# Nanobody mutations against a Chloroflexota nucleotidyltransferase domain-containing protein

Target, a nucleotidyltransferase domain-containing protein from Chloroflexota: MSAAQKQGVSADTLNKIVEKLVALASPSKIILFGSNARGEATPRSDLDILVIERELTTQHAEALRLGRALRHFMLPIDLVVVSETQFNRYRQVPGTVYYNSQKEGRVLYAQ

Starting nanobody, numbered sequentially like the target: QVQLQESGGGLVQPGGSLRLSCAASGRTDSEGIMGWFRQAPGKGREFVASINWDGDETDYTDSVKGRFTISRDNAKNTMYLQMNNLKPEDTATYYCARSALGLLTRKESVYNHWGQGTQVTVSS

Predicted starting complex, target first:
């Protein structure tokens, strides 16, 4: 186990988070982005997760629902929840989180 | 969803080589991990190797490390297991499997799509 791995969230913990998200939202894809995806995370870094759902009515309410369900992990998780339509619309637009997550992200789940 | 079909199994002498293929069909644009498991007669199914979508991370059970190489060709929707220096204890039915997870794992229960299996027999 490397020193860098001791500072980041373990793959096992990430998979448990993913399993919870899959149970609650049936997403089509989940992507880790930000410093954790780049291997630059510190223990204080947010765990930035993009959740892509086939259909999404209210983005803000869904993010709150999922965020509350993940509180027991006791990690600083930052969820961005989008529809497939919105992700596909903006994934080619530089400067968006969708573009950056596609370019630098690490796929955690792909149905 | 996705269907998996193994091929390339057979009878080989100790020290020989085989290459197993796992062709994926159906919805093949999914970026999940894939793996190989094997089951000898009368035994449980055990992890052999796994590979992520990009092909840049691999994992192997200790008994095959250095002898087996997992790879994938996403343009052909095919995963491979190159098996060299085969031993009688490698005799088993080999299964390819896929998980929607993106991070490698040896846990059989998280692989949700399976092929039918292909027989590998190592005998003199």

All structures and outcomes here were predicted, and none came from a binding experiment.

## R to N at position 27, G to W at 32, A to G at 100

In the starting nanobody, the initial reference, R27 lay near the like-charged target R54 and G32 grazed target A110. Binder A100, in CDR3, rested on target Y109 and formed a backbone hydrogen bond with A110. The candidate scored below the reference and had no reliable pose. No single mutation could be blamed.

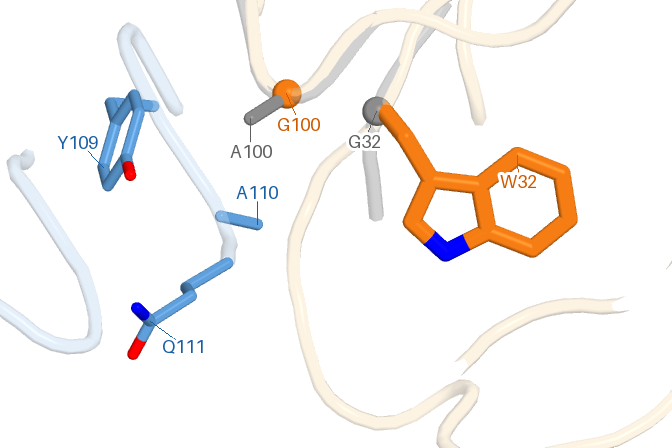
Binder positions 100 (A to G) and 32 (G to W), overlaid on the reference pose near target Y109, A110 and Q111, with old side chains gray, new ones orange and target residues blue. In every panel, a dashed line is a polar contact in that particular model; a bond that most other predictions lack is treated as absent in the text.

## L to W at position 103

Binder L103, in CDR3, lay against target helix residues A11 and L14 and strand residues R106 and L108. The calculation disfavored tryptophan and could not place the nanobody with confidence. The large ring may not have fitted between helix and strand.

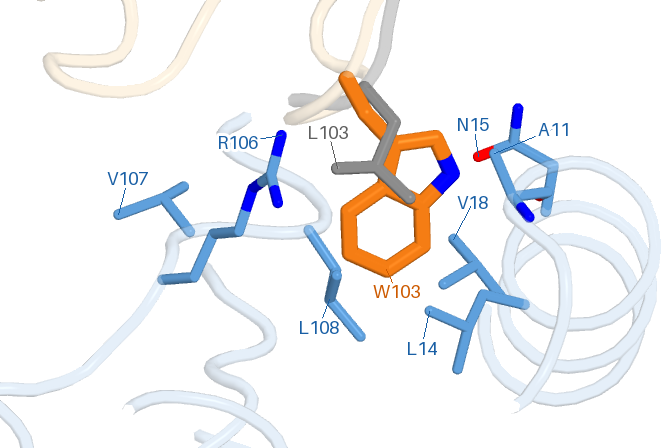
L to W at binder position 103, overlaid on the reference pose among target A11, L14, N15, V18 and R106 to L108.

## L to F at position 101

Binder L101, in CDR3, touched target V18. Phenylalanine scored about level with it, so the reference stayed. The ring also reached target N15, E19 and Y109, while binder S30 lost its hydrogen bond to the target A110 backbone and binder R27 no longer lay near target R54. Broader contact brought no net gain.

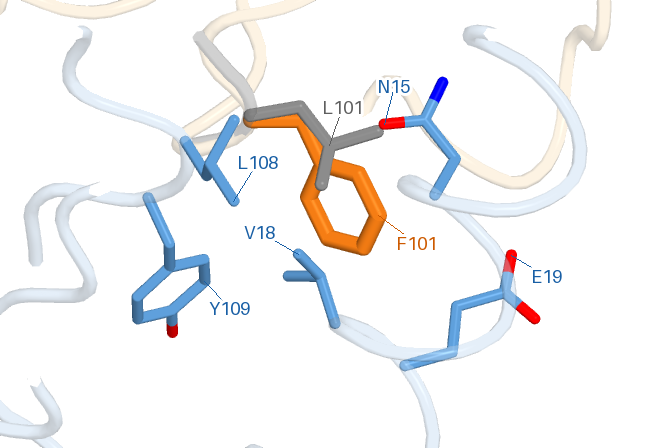
L to F at binder position 101, beside target N15, V18, E19, L108 and Y109.

## S to K at position 30, E to N at 31, L to Q at 103

In CDR1, S30 hydrogen-bonded to the backbone of target A110 and Q111, while E31 formed a salt bridge with target K29 and touched V107. Binder L103 sat between the target's helix and strand. Together the mutations were expected to hurt, and no dependable pose emerged. Polar glutamine may have suited the leucine site poorly, but the CDR1 changes could also have been responsible.

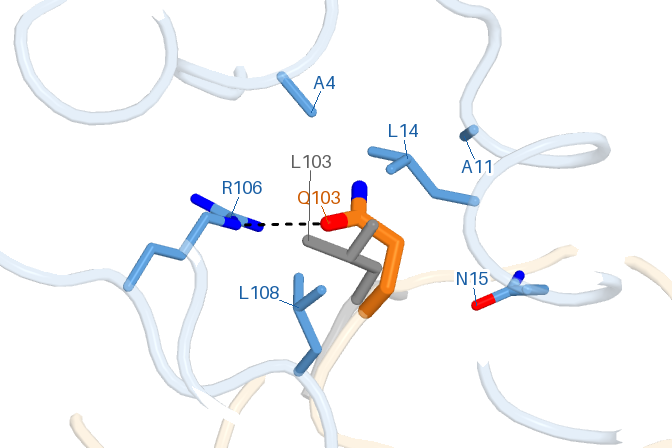
L to Q at binder position 103, with target A4, A11, L14, N15, R106 and L108.

## A to V at position 100

Binder A100 leaned on target Y109 and paired its backbone with A110. Valine scored below the reference, leaving the binding pose uncertain. A side chain that branches so near the backbone may have crowded this pairing.

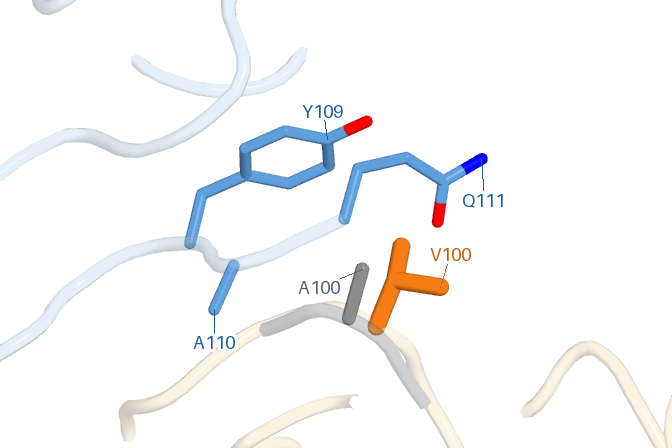
A to V at binder position 100, next to target Y109, A110 and Q111.

## L to R at position 103

Binder L103 occupied the largely nonpolar patch formed by target A11, L14, R106 and L108. Arginine was disfavored and yielded no trustworthy pose. It would have brought a positive charge near target R106. Taken with the tryptophan result, this suggested a site suited to a medium-sized hydrophobic residue.

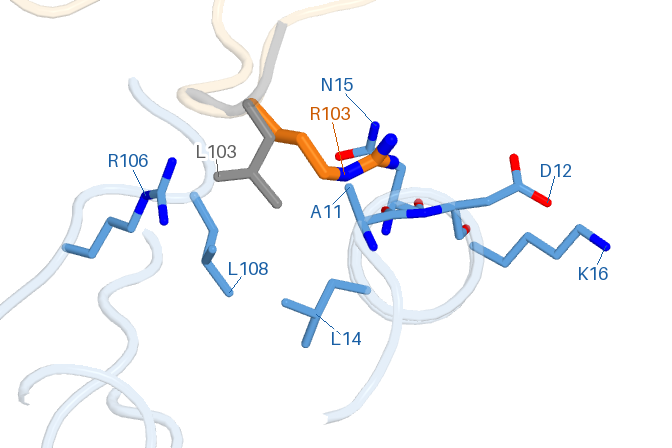
L to R at binder position 103, overlaid on the reference pose near target A11, D12, L14, N15, K16, R106 and L108.

## G to L at position 102

Binder G102, in CDR3, formed a backbone hydrogen bond with target L108. Leucine was favored by the calculation, and this candidate became the reference.

L102 kept that bond and packed against target V107, L108 and Y109, probably covering strand surface that glycine had left bare. Toward the target helix, the binder's L103 backbone bonded to N15, its K107 formed a salt bridge with E19, and its V110 also touched E19. Meanwhile, binder S30 lost its bond to target Q111, and binder E31 let go of target K29 and V107.

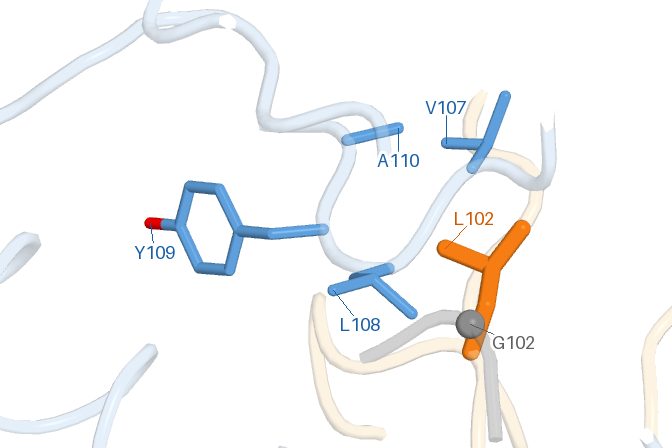
G to L at binder position 102, along target V107, L108, Y109 and A110.

## T to N at position 105

Binder T105, in CDR3, only brushed target N15. With asparagine, the candidate scored below the reference and was dropped.

N105 hydrogen-bonded to target E19, and the backbone bond to target N15 passed from binder L103 to L104. Binder L101 gained target Y109 but lost N15, and L103 lost target A11. The rearrangement may have cost more than the new bond returned.

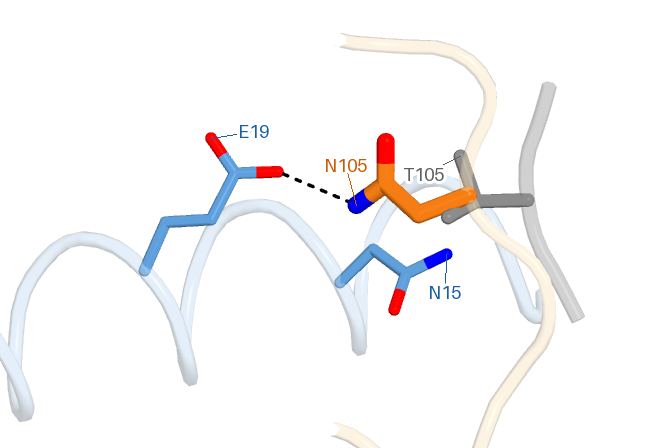
T to N at binder position 105, with target N15 and E19.

## D to N at position 29

Binder D29, in CDR1, had no persistent contact with the target. The mutation was expected to help and was carried into the reference. N29 made no lasting contact either, so the interface did not explain the gain.

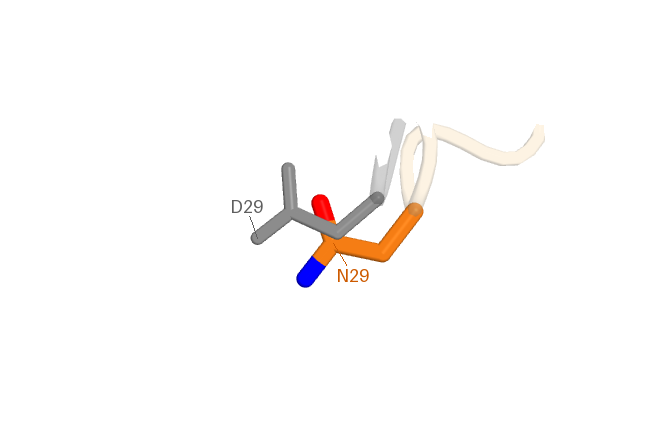
D to N at binder position 29, with no target residue near enough to draw.

## T to N at position 105, with N29 present

In the updated reference, binder T105 still had only marginal contact with target N15. This candidate scored far below the reference.

The hydrogen bond to target E19 reappeared, and the backbone bond to N15 again moved to binder L104. Binder L101 lost target N15, and L103 traded packing on target A11 for N15. Binder A100 picked up target Q111. These shifts did not explain the larger penalty.

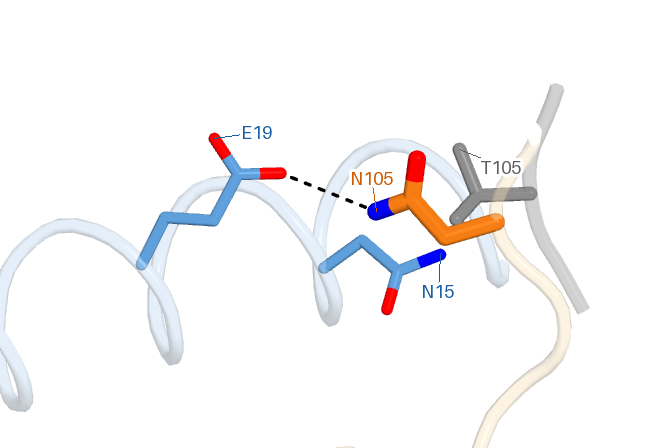
T to N at binder position 105, near target N15 and E19.

## A to N at position 100, L to F at 101, T to N at 105

Binder A100 touched target Y109 and bonded to the A110 backbone, L101 lay on target N15 and V18, and T105 skimmed N15. The calculation favored the combination, which became the reference.

N100 kept the backbone bond and contacted target Y109, A110 and Q111. F101 spanned target V18, E19, V22 and Y109. N105 packed on target N15 and hydrogen-bonded to E19, while binder L104 took over the backbone bond to N15. In earlier references F101 alone had been neutral and N105 alone disfavored, so the mutations may have depended on one another.

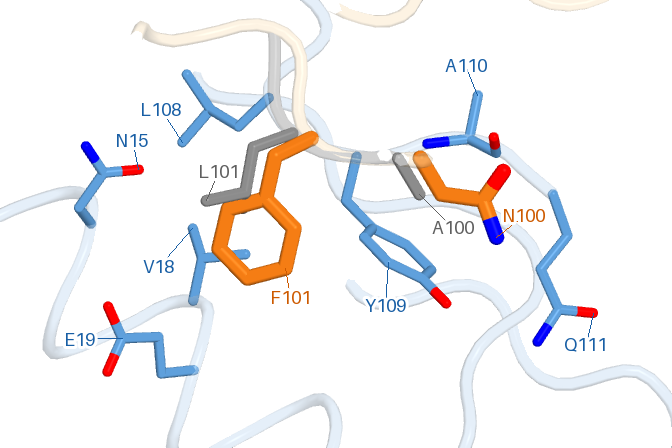
L to F at binder position 101 and A to N at 100, with target N15, V18, E19 and L108 to Q111.

## F to P at position 101, L to N at 104, V to Y at 110

Within CDR3, F101 bridged the target helix and Y109, the L104 backbone bonded to target N15, and V110 touched target E19. The candidate was strongly disfavored, with no credible pose. Proline removed the aromatic ring and could have distorted the loop, although its effect was not isolated.

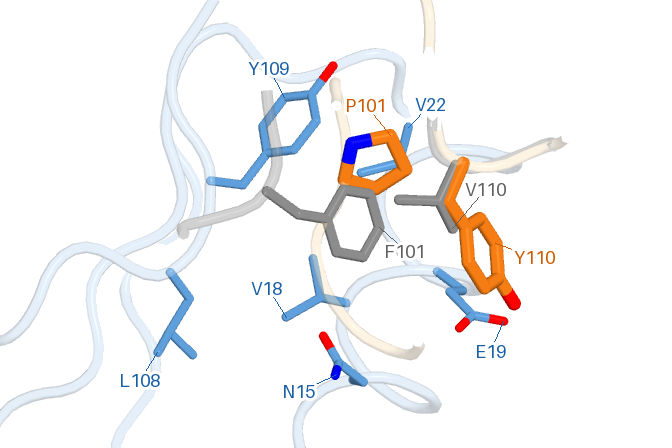
F to P at binder position 101 and V to Y at 110, overlaid on the reference pose near target N15, V18, E19, V22, L108 and Y109.

## L to D at position 104

Binder L104 met the target through its backbone bond to N15. Aspartate was expected to hurt badly, and the pose became unreliable. Leucine may have supported the loop's shape, or the new charge may have been repelled by nearby target D12.

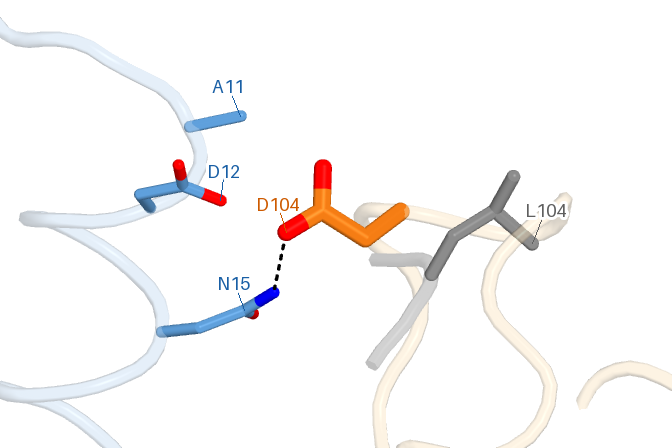
L to D at binder position 104, near target A11, D12 and N15.

## S to P at position 30, L to Y at 104, V to L at 110

Binder S30 by now only grazed target A110, L104 bonded to target N15, and V110 rested on target E19. The three mutations together scored far below the reference.

Y104 and L110 kept their predecessors' contacts, while P30 made no stable one. Binder N29 gained packing and a hydrogen bond with target Q111, and binder L103 touched target N15, but binder N105 lost its bond to target E19. That loss may have contributed, though the cause could not be assigned to one mutation.

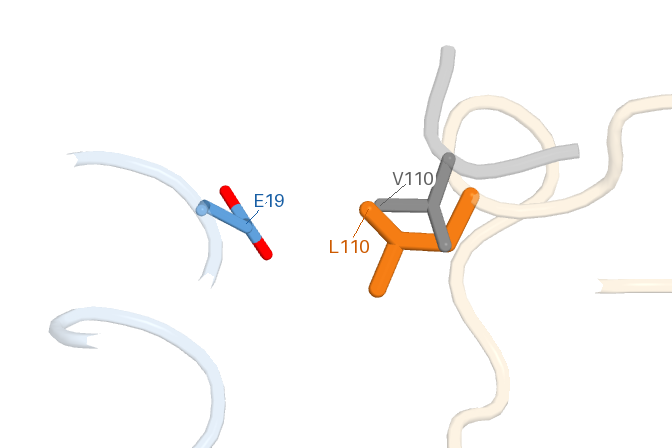
V to L at binder position 110, beside target E19.

## L to M at position 102

Binder L102 covered target V107, L108 and Y109 and bonded to the L108 backbone. Methionine was expected neither to help nor to hurt, so leucine stayed. M102 preserved these contacts and added target A110, suggesting that either hydrophobic side chain could cover the strand.

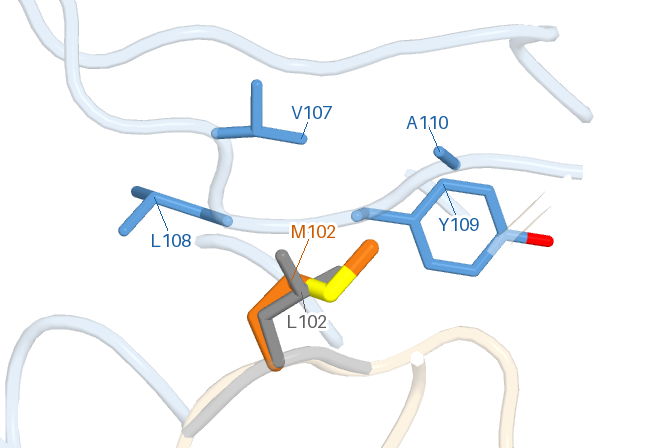
L to M at binder position 102, along target V107 to A110.

## N to A at position 100

Binder N100 contacted target Y109, A110 and Q111. Restoring alanine scored about the same, and the reference kept asparagine. A100 retained the backbone bond to target A110 and the packing on Y109 and Q111. Asparagine therefore probably added little to the earlier triple mutation.

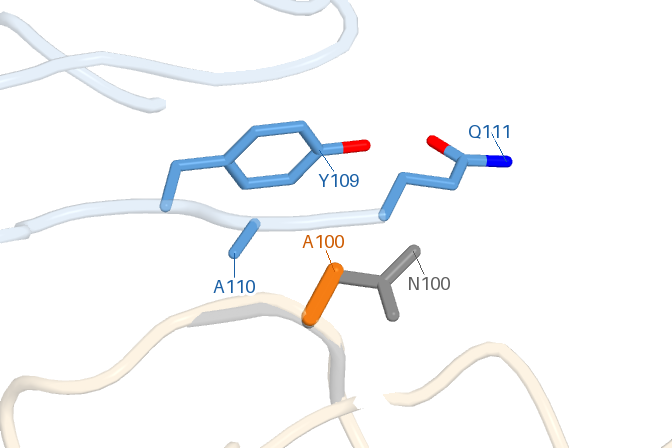
N to A at binder position 100, with target Y109, A110 and Q111.

## Final design

The best design carried D to N at position 29, A to N at 100, L to F at 101, G to L at 102 and T to N at 105. It scored far above the starting nanobody, with a confidently predicted interface.

Final sequence: QVQLQESGGGLVQPGGSLRLSCAASGRTNSEGIMGWFRQAPGKGREFVASINWDGDETDYTDSVKGRFTISRDNAKNTMYLQMNNLKPEDTATYYCARSNFLLLNRKESVYNHWGQGTQVTVSS

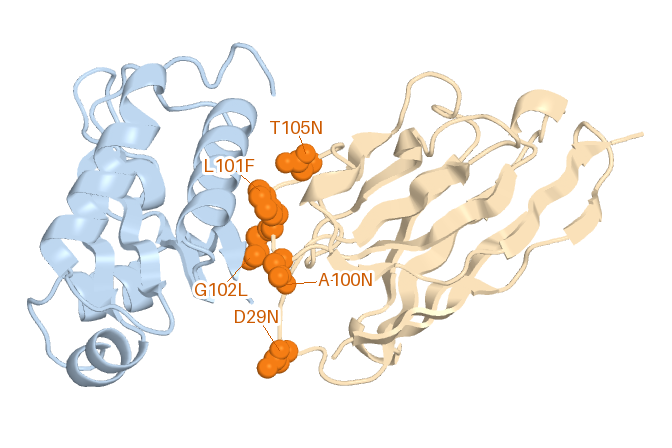
The final complex, with the target pale blue, the binder pale orange and side chains that differ from the start shown as orange spheres.

## What the predictions favored

The modelled interface rested on CDR3. The backbone at binder positions 100 and 102 paired with target A110 and L108. Position 100 accepted alanine or asparagine, while position 102 favored leucine over glycine and took methionine about equally well. Leucine was preferred at 103, against target L14 and L108, and at 104, whose backbone bonded to target N15.

Along the target helix, binder F101 covered V18 and V22, and binder N105, K107 and V110 gathered around E19. Phenylalanine at 101 and asparagine at 105 were favored only in the candidate that combined them. Away from the interface, asparagine was preferred to aspartate at binder position 29.

The predictions argued against valine at binder position 100, tryptophan or arginine at 103, aspartate at 104, and asparagine at 105 on its own.